Engineer: The target is a protein annotated as "Predicted DNA-binding protein".

Target sequence: MNIEEIRDFCLSLQGTTESFPFDETTLVFKVMGKMYCLMNLEGEPGVSLKNTPDKVLEMREQYDCVIEAYHMNKVHWNTVMIDHPLPDAKLREWITDSYELVVSGLTRKLREELKNIKI

Starting minibinder: SQAAVRRLFRRMVAHMERAGQLEPKARFLEAFEKYMRRNPGASAEDIIDVLYYLFGLVTGESFDESQ

The two are predicted to dock like this:
């Protein structure tokens, strides 16, 4: 998947917002104010995604395109290099996993508010 | 927790001071103040993720929690 396809997929997930909170080149996707995907637009293109500690390590072992998240907590974050071969369905799966993990950490009230956001 | 946020913040600042990274420290503080101003409802967990990102951005290092 390219940068535009990744952006479109993230924005298709309910309640997703995008912004540049840190610099001009890091596009950040949030749900209910929580980051779940960070995308580098310049240099070596990469997508940083959250997962459980065990899954993070498993992904690094199984996929050459998956490396330690240089700028995030390495226990819960990986960087996926998008200039490397990876099935599109696998990247969509990992983006969805990150989104769902973050949503699962919301309070019941915030999850209910999320459901009420118009697509 | 808010206590965890304060502890992490102080440890990151202390690290940059010990390393003599005065300009990175100034950039870190400015960027963090900007983030907090723009995100008044941010949870402690969100702020912790932001602290790691900003530290890496200004220093070019990964922060080691074991310090």
């Amino acid at each position: 998947m390219n940068i535009e396809e990744i952006r479109d997929f993230c924005l298709s997930l309910q309640g997703t917002t995008e912004s540049f909170p840190f610099d001009e080149t890091t596009l950040v996707f949030k749900v209910m104010g929580k980051m779940y995907c960070l995308m580098n637009l310049e240099g070596e293109p990469g997508v940083s995604l959250k997962n459980t500690p065990d899954k993070v390590l498993e992904m690094r072992e199984q996929y050459d395109c998956v490396i330690e998240a240089y700028h995030m907590n390495k226990v819960h974050w990986n960087t996926v290099m998008i200039d490397h071969p990876l099935p599109d369905a696998k990247l969509r799966e990992w983006i969805t996993d990150s989104y769902e993990l973050v949503v699962s950490g919301l309070t019941r009230k915030l999850r209910e508010e999320l459901k009420n956001i118009k697509i | 927790s808010q206590a965890a946020v304060r502890r992490l913040f102080r440890r990151m600042v202390a690290h940059m001071e010990r390393a003599g990274q005065l300009e990175p420290k100034a950039r870190f503080l400015e960027a963090f103040e900007k983030y907090m101003r723009r995100n008044p409802g941010a949870s402690a967990e969100d702020i912790i993720d932001v602290l790691y990102y900003l530290f890496g951005l200004v220093t070019g290092e990964s922060f080691d929690e074991s310090q």

Analyst: All structures and binding outcomes here are computed predictions, not measurements.

Engineer: Which binds more tightly, the G56S candidate or the starting design?

Analyst: G56S, by prediction, so it becomes the working design. The start has no reliable placement on the target, whereas the new serine in binder helix 3 rests against target H71 and hydrogen-bonds to it. That small polar side chain may supply an anchor that glycine lacks.

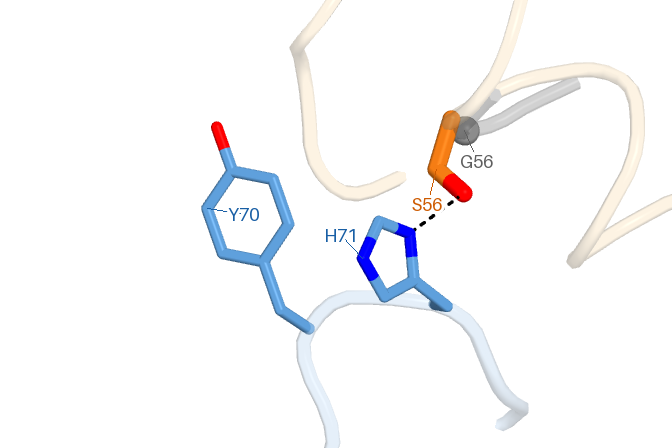
G56S beside target Y70 and H71, with the old side chain gray, the new one orange and target residues blue. The close-ups each come from a single predicted structure, whose polar contacts are dashed; some don't hold up in repeat predictions, and the text doesn't count them.

Engineer: Does binding survive Y52N intact?

Analyst: No, predicted binding weakens, so Y52 stays. This helix 3 tyrosine lies against target M72 and N73. With asparagine the binder has no dependable pose, perhaps because the shorter residue reaches less far and suits a helix poorly.

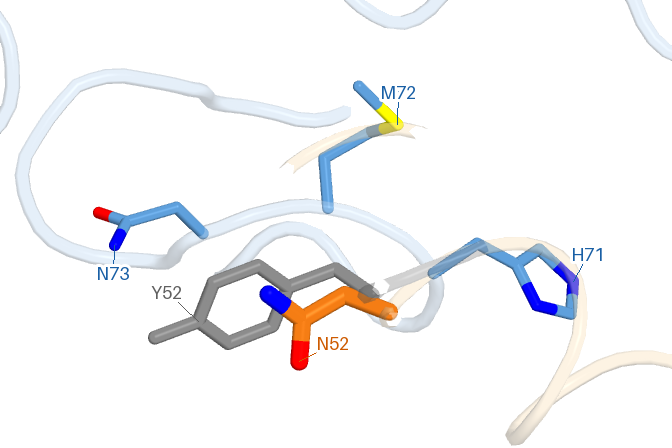
Y52N with target H71, M72 and N73.

Engineer: Will E45D/D46T let the binder engage more strongly?

Analyst: Yes, in the model, and both helix 3 changes carry forward. Before, binder E45 forms a salt bridge with target K50, and D46 with target K34. Now D45 takes over K34, while T46 hydrogen-bonds to the target's G33 backbone. Binder Y35 also gains contact with target P21. Neither change can take the credit alone.

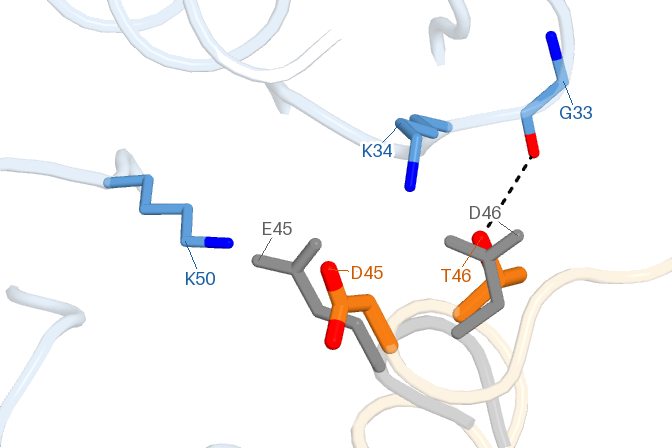
E45D/D46T with target G33, K34 and K50.

Engineer: How does D49V/Y52K compare with the working design?

Analyst: The working design is predicted to bind far more tightly, and stays. Its D49, in helix 3, nestles against target M35, M72 and W77 and hydrogen-bonds to W77, while Y52 meets M72 and N73. The candidate cannot be placed reliably, and either change could be responsible.

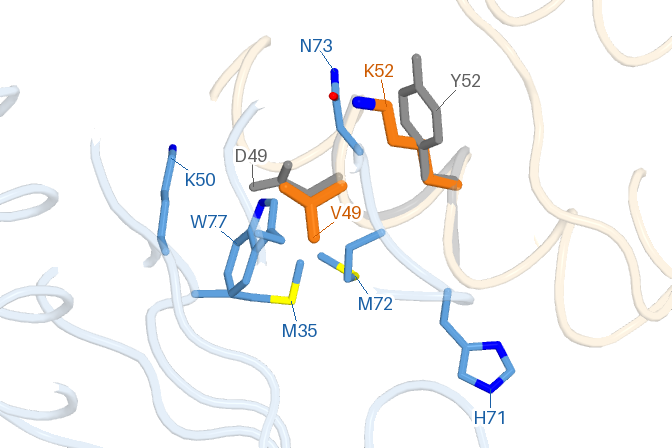
D49V/Y52K laid onto the earlier design's pose, with target M35, K50, H71, M72, N73 and W77.

Engineer: Does binding hold up under Y52Q?

Analyst: Yes, it is predicted to stay about level, though the change is not kept. Glutamine only grazes target H71 and N73, and binder G60 and S62 lose their contacts with target Y70. The ring thus appears dispensable. Glutamine may fare better than asparagine because it is longer and more comfortable in a helix.

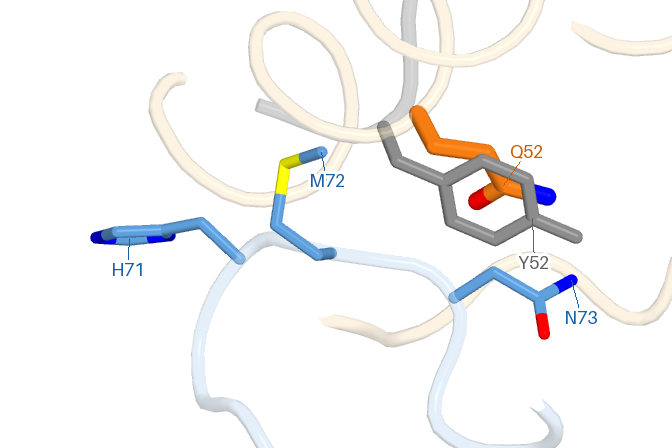
Y52Q with target H71, M72 and N73.

Engineer: Will N39R/S56N strengthen the hold?

Analyst: No, the modelled hold is weaker, and both are dropped. Binder loop residue N39 only brushes target K30, whereas S56 hydrogen-bonds to target H71. The candidate has no trustworthy pose. Asparagine may fit poorly in serine's space, but the arginine could also contribute.

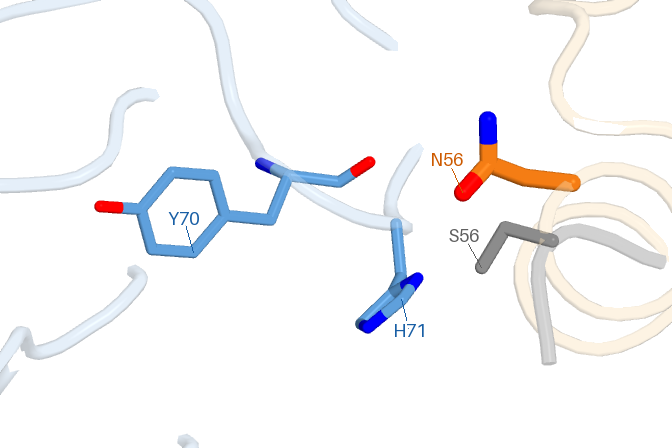
S56N with target Y70 and H71.

Engineer: Which binds more tightly, V50A or the working design?

Analyst: V50A is expected to, and it is kept. Both residues touch target F22 from helix 3, but with alanine, binder Y35 in helix 2 reaches F22 too. The smaller side chain may let the binder settle around that ring, and alanine also favors helices.

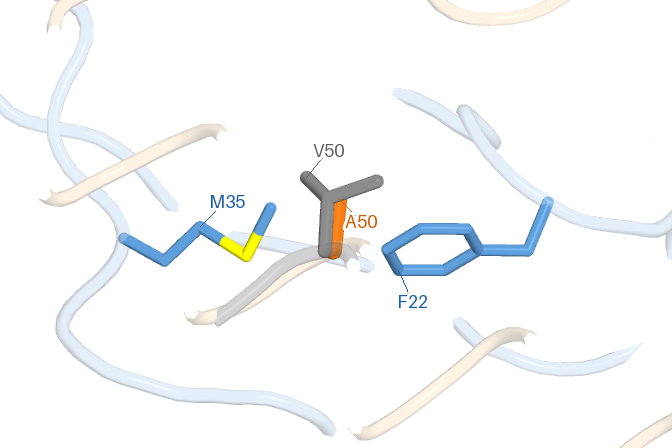
V50A with target F22 and M35.

Engineer: Does binding survive E61Q/F63W?

Analyst: Yes, and the prediction improves, so both loop changes stay. Before and after, binder position 61 just skims target Y70, and 63 skims target K74. Elsewhere, binder S56 gains packing against Y70, while D49 loses its packing against target W77. The contacts do not clearly explain the gain.

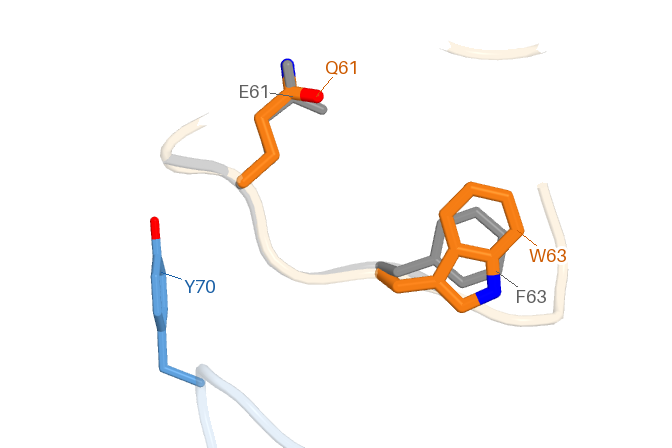
E61Q/F63W with target Y70.

Engineer: Will T46V/L57G make the binder engage more strongly?

Analyst: No, far less strongly by prediction, so neither is kept. V46 leans on target K34 but lacks a hydroxyl for the hydrogen bond to target G33. Binder position 57 trades faint contact with target F22 and D23 for faint contact with H71, and glycine may loosen helix 3. A new hydrogen bond from binder Y53 to target D23 does not compensate.

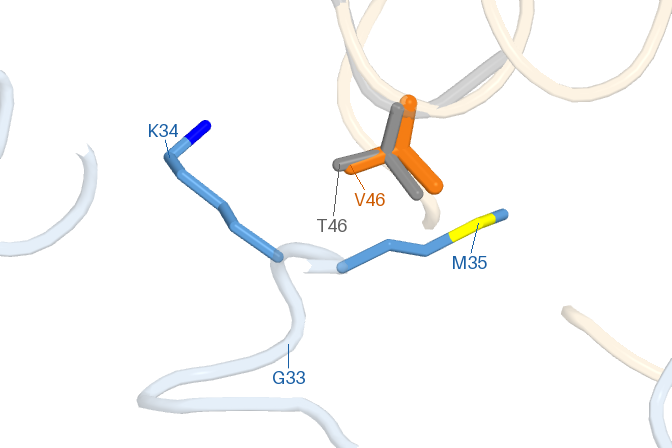
T46V with target G33, K34 and M35.

Engineer: Between R6E and the working design, which binds better?

Analyst: Neither; their predictions look equivalent, and R6 stays. This helix 1 position makes no lasting target contact with either residue, which probably explains why reversing its charge matters little.

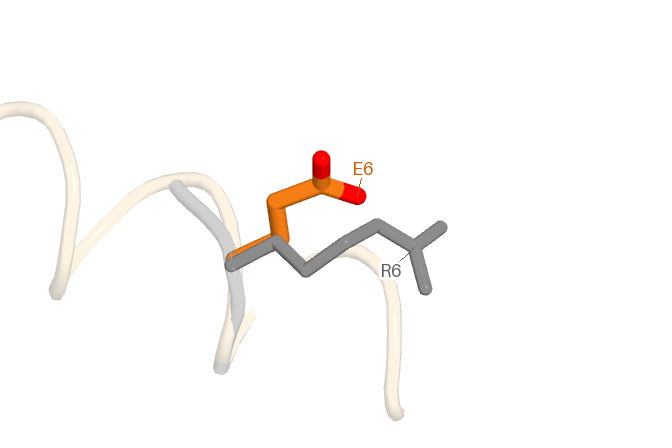
R6E, with no target residue close enough to draw.

Engineer: Does binding come through Y53F intact?

Analyst: Yes, and computed binding improves, so F53 joins the working design. From helix 3, either ring sits among target F22, T26, L38, H71 and M72, and the backbone hydrogen bond with H71 persists. Only the hydrogen bond to T26 disappears. In this largely nonpolar pocket, it may not repay the cost of stripping water from the hydroxyl.

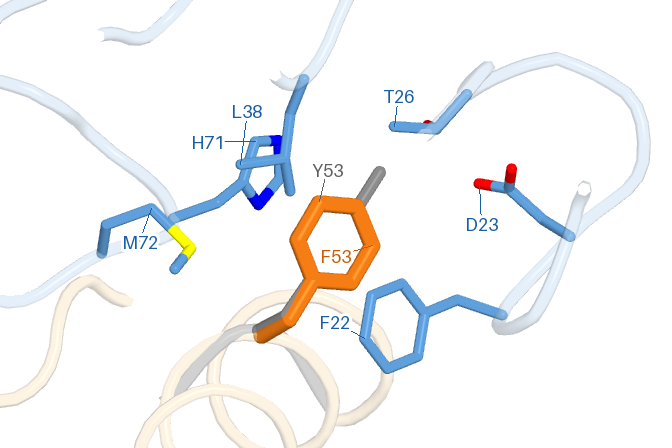
Y53F with target F22, D23, T26, L38, H71 and M72.

Engineer: Will T46V/F53Y tighten the interaction?

Analyst: No, it is predicted to be far weaker, and both are discarded. Tyrosine regains its bond to target T26, valine swaps the G33 hydrogen bond for packing against target K34, and binder Y35 loses target P21. Undoing Y53F presumably costs something, but the large drop suggests that T46V hurts too.

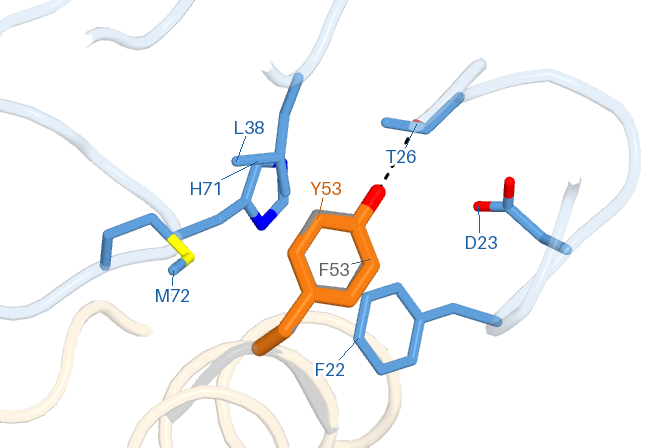
F53Y with target F22, D23, T26, L38, H71 and M72.

Engineer: Which holds the target better, A19Q/S43A or the working design?

Analyst: They look alike in the model, so the working design stands. Binder position 19, in helix 1, has no persistent target contact either way. In the loop, S43 hydrogen-bonds to target K34, which alanine merely grazes.

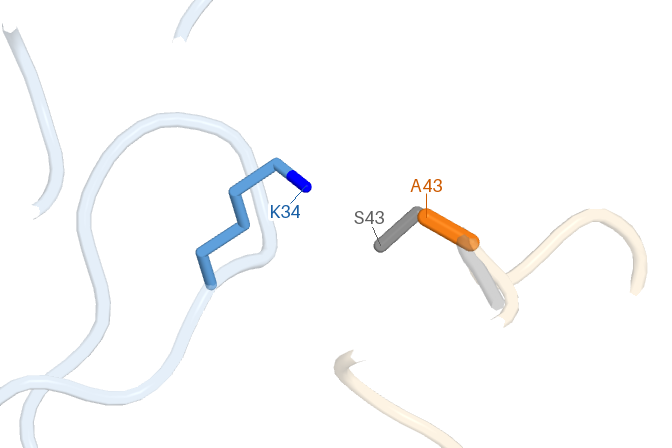
S43A with target K34.

Engineer: Does binding survive S43A alone?

Analyst: Yes, predicted binding is intact, although S43 is retained. The hydrogen bond to target K34 again seems expendable, perhaps because binder D45 already pairs with that lysine.

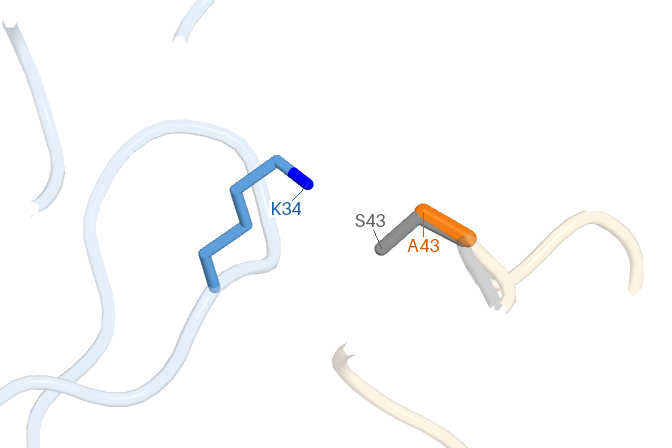
S43A beside target K34.

Engineer: Will D45P/D49A give stronger engagement?

Analyst: No, much weaker in the prediction, and neither carries forward. The changes remove the carboxylate that pairs with target K34 and shorten the side chain lying against target M35 and M72. Proline may also alter the start of helix 3. No convincing pose remains, and the effects cannot be separated.

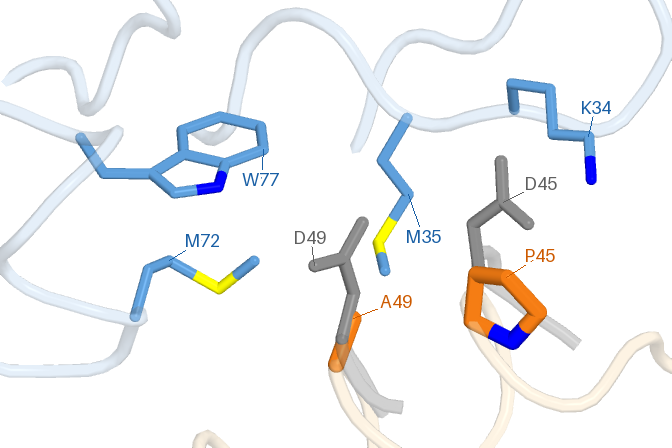
D45P/D49A with target K34, M35, M72 and W77.

Engineer: Compare L29E/E65A with the working design: which is tighter?

Analyst: Neither, as modelled, and the changes are not adopted. Binder positions 29, in helix 2, and 65, in a loop, have no stable target contact before or after. Binder Y52 loses a hydrogen bond to target N73 at no evident cost.

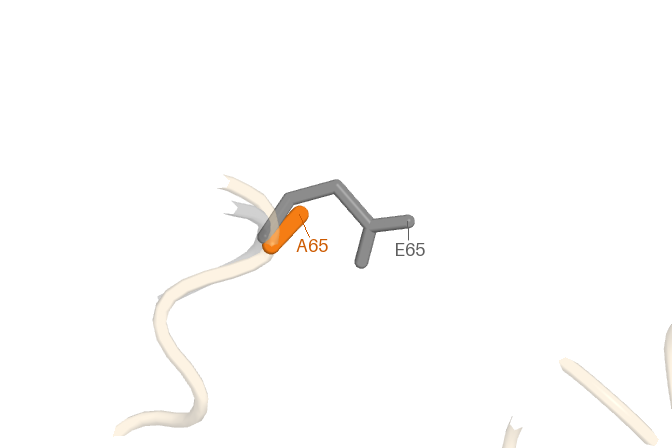
E65A, with no target residue near enough to draw.

Engineer: Does binding withstand D49I?

Analyst: No, it is expected to weaken, so D49 stays. Isoleucine still touches target M35 and M72, but binder F53 loses contact with M72. The branched side chain may disturb that neighboring fit, so nearby methionines do not guarantee that a hydrophobic residue helps.

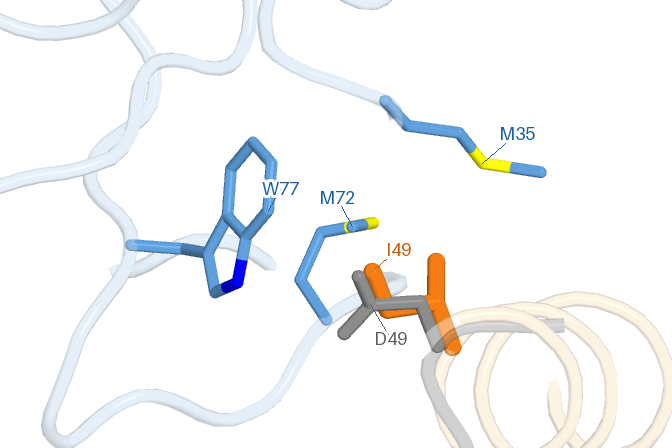
D49I with target M35, M72 and W77.

Engineer: Which design comes out best overall?

Analyst: The one carrying E45D/D46T/V50A/Y53F/G56S/E61Q/F63W. It has a confidently modelled interface and is predicted to bind far better than the start.

Final sequence: SQAAVRRLFRRMVAHMERAGQLEPKARFLEAFEKYMRRNPGASADTIIDALYFLFSLVTGQSWDESQ

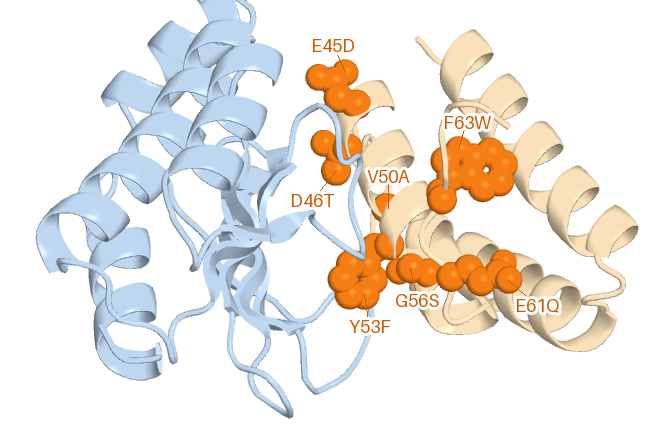
The final complex, with the target pale blue, the binder pale orange and side chains that differ from the start as orange spheres.

Engineer: What does this target want from a binder?

Analyst: The predictions favor an interface built on helix 3. Phenylalanine at 53 fills the pocket of target F22, T26, L38, H71 and M72. A small alanine at 50 joins binder Y35 and L54 around F22, serine at 56 hydrogen-bonds to H71, and aspartate at 49 sits against target M35 and M72.

At one edge, they favor aspartate at 45 for target K34 together with threonine at 46 for the G33 backbone. At the other, binder G60 and S62 hydrogen-bond to target Y70, and Q61/W63 is favored as a pair. Position 52 accepts tyrosine or glutamine, while 6, 19, 29, 43 and 65 tolerate the changes tried.

The predictions argue against asparagine at 52, isoleucine at 49, and returning to valine at 50, tyrosine at 53 or glycine at 56. Valine at 46 and valine or alanine at 49 also look risky, though that evidence comes only from paired changes.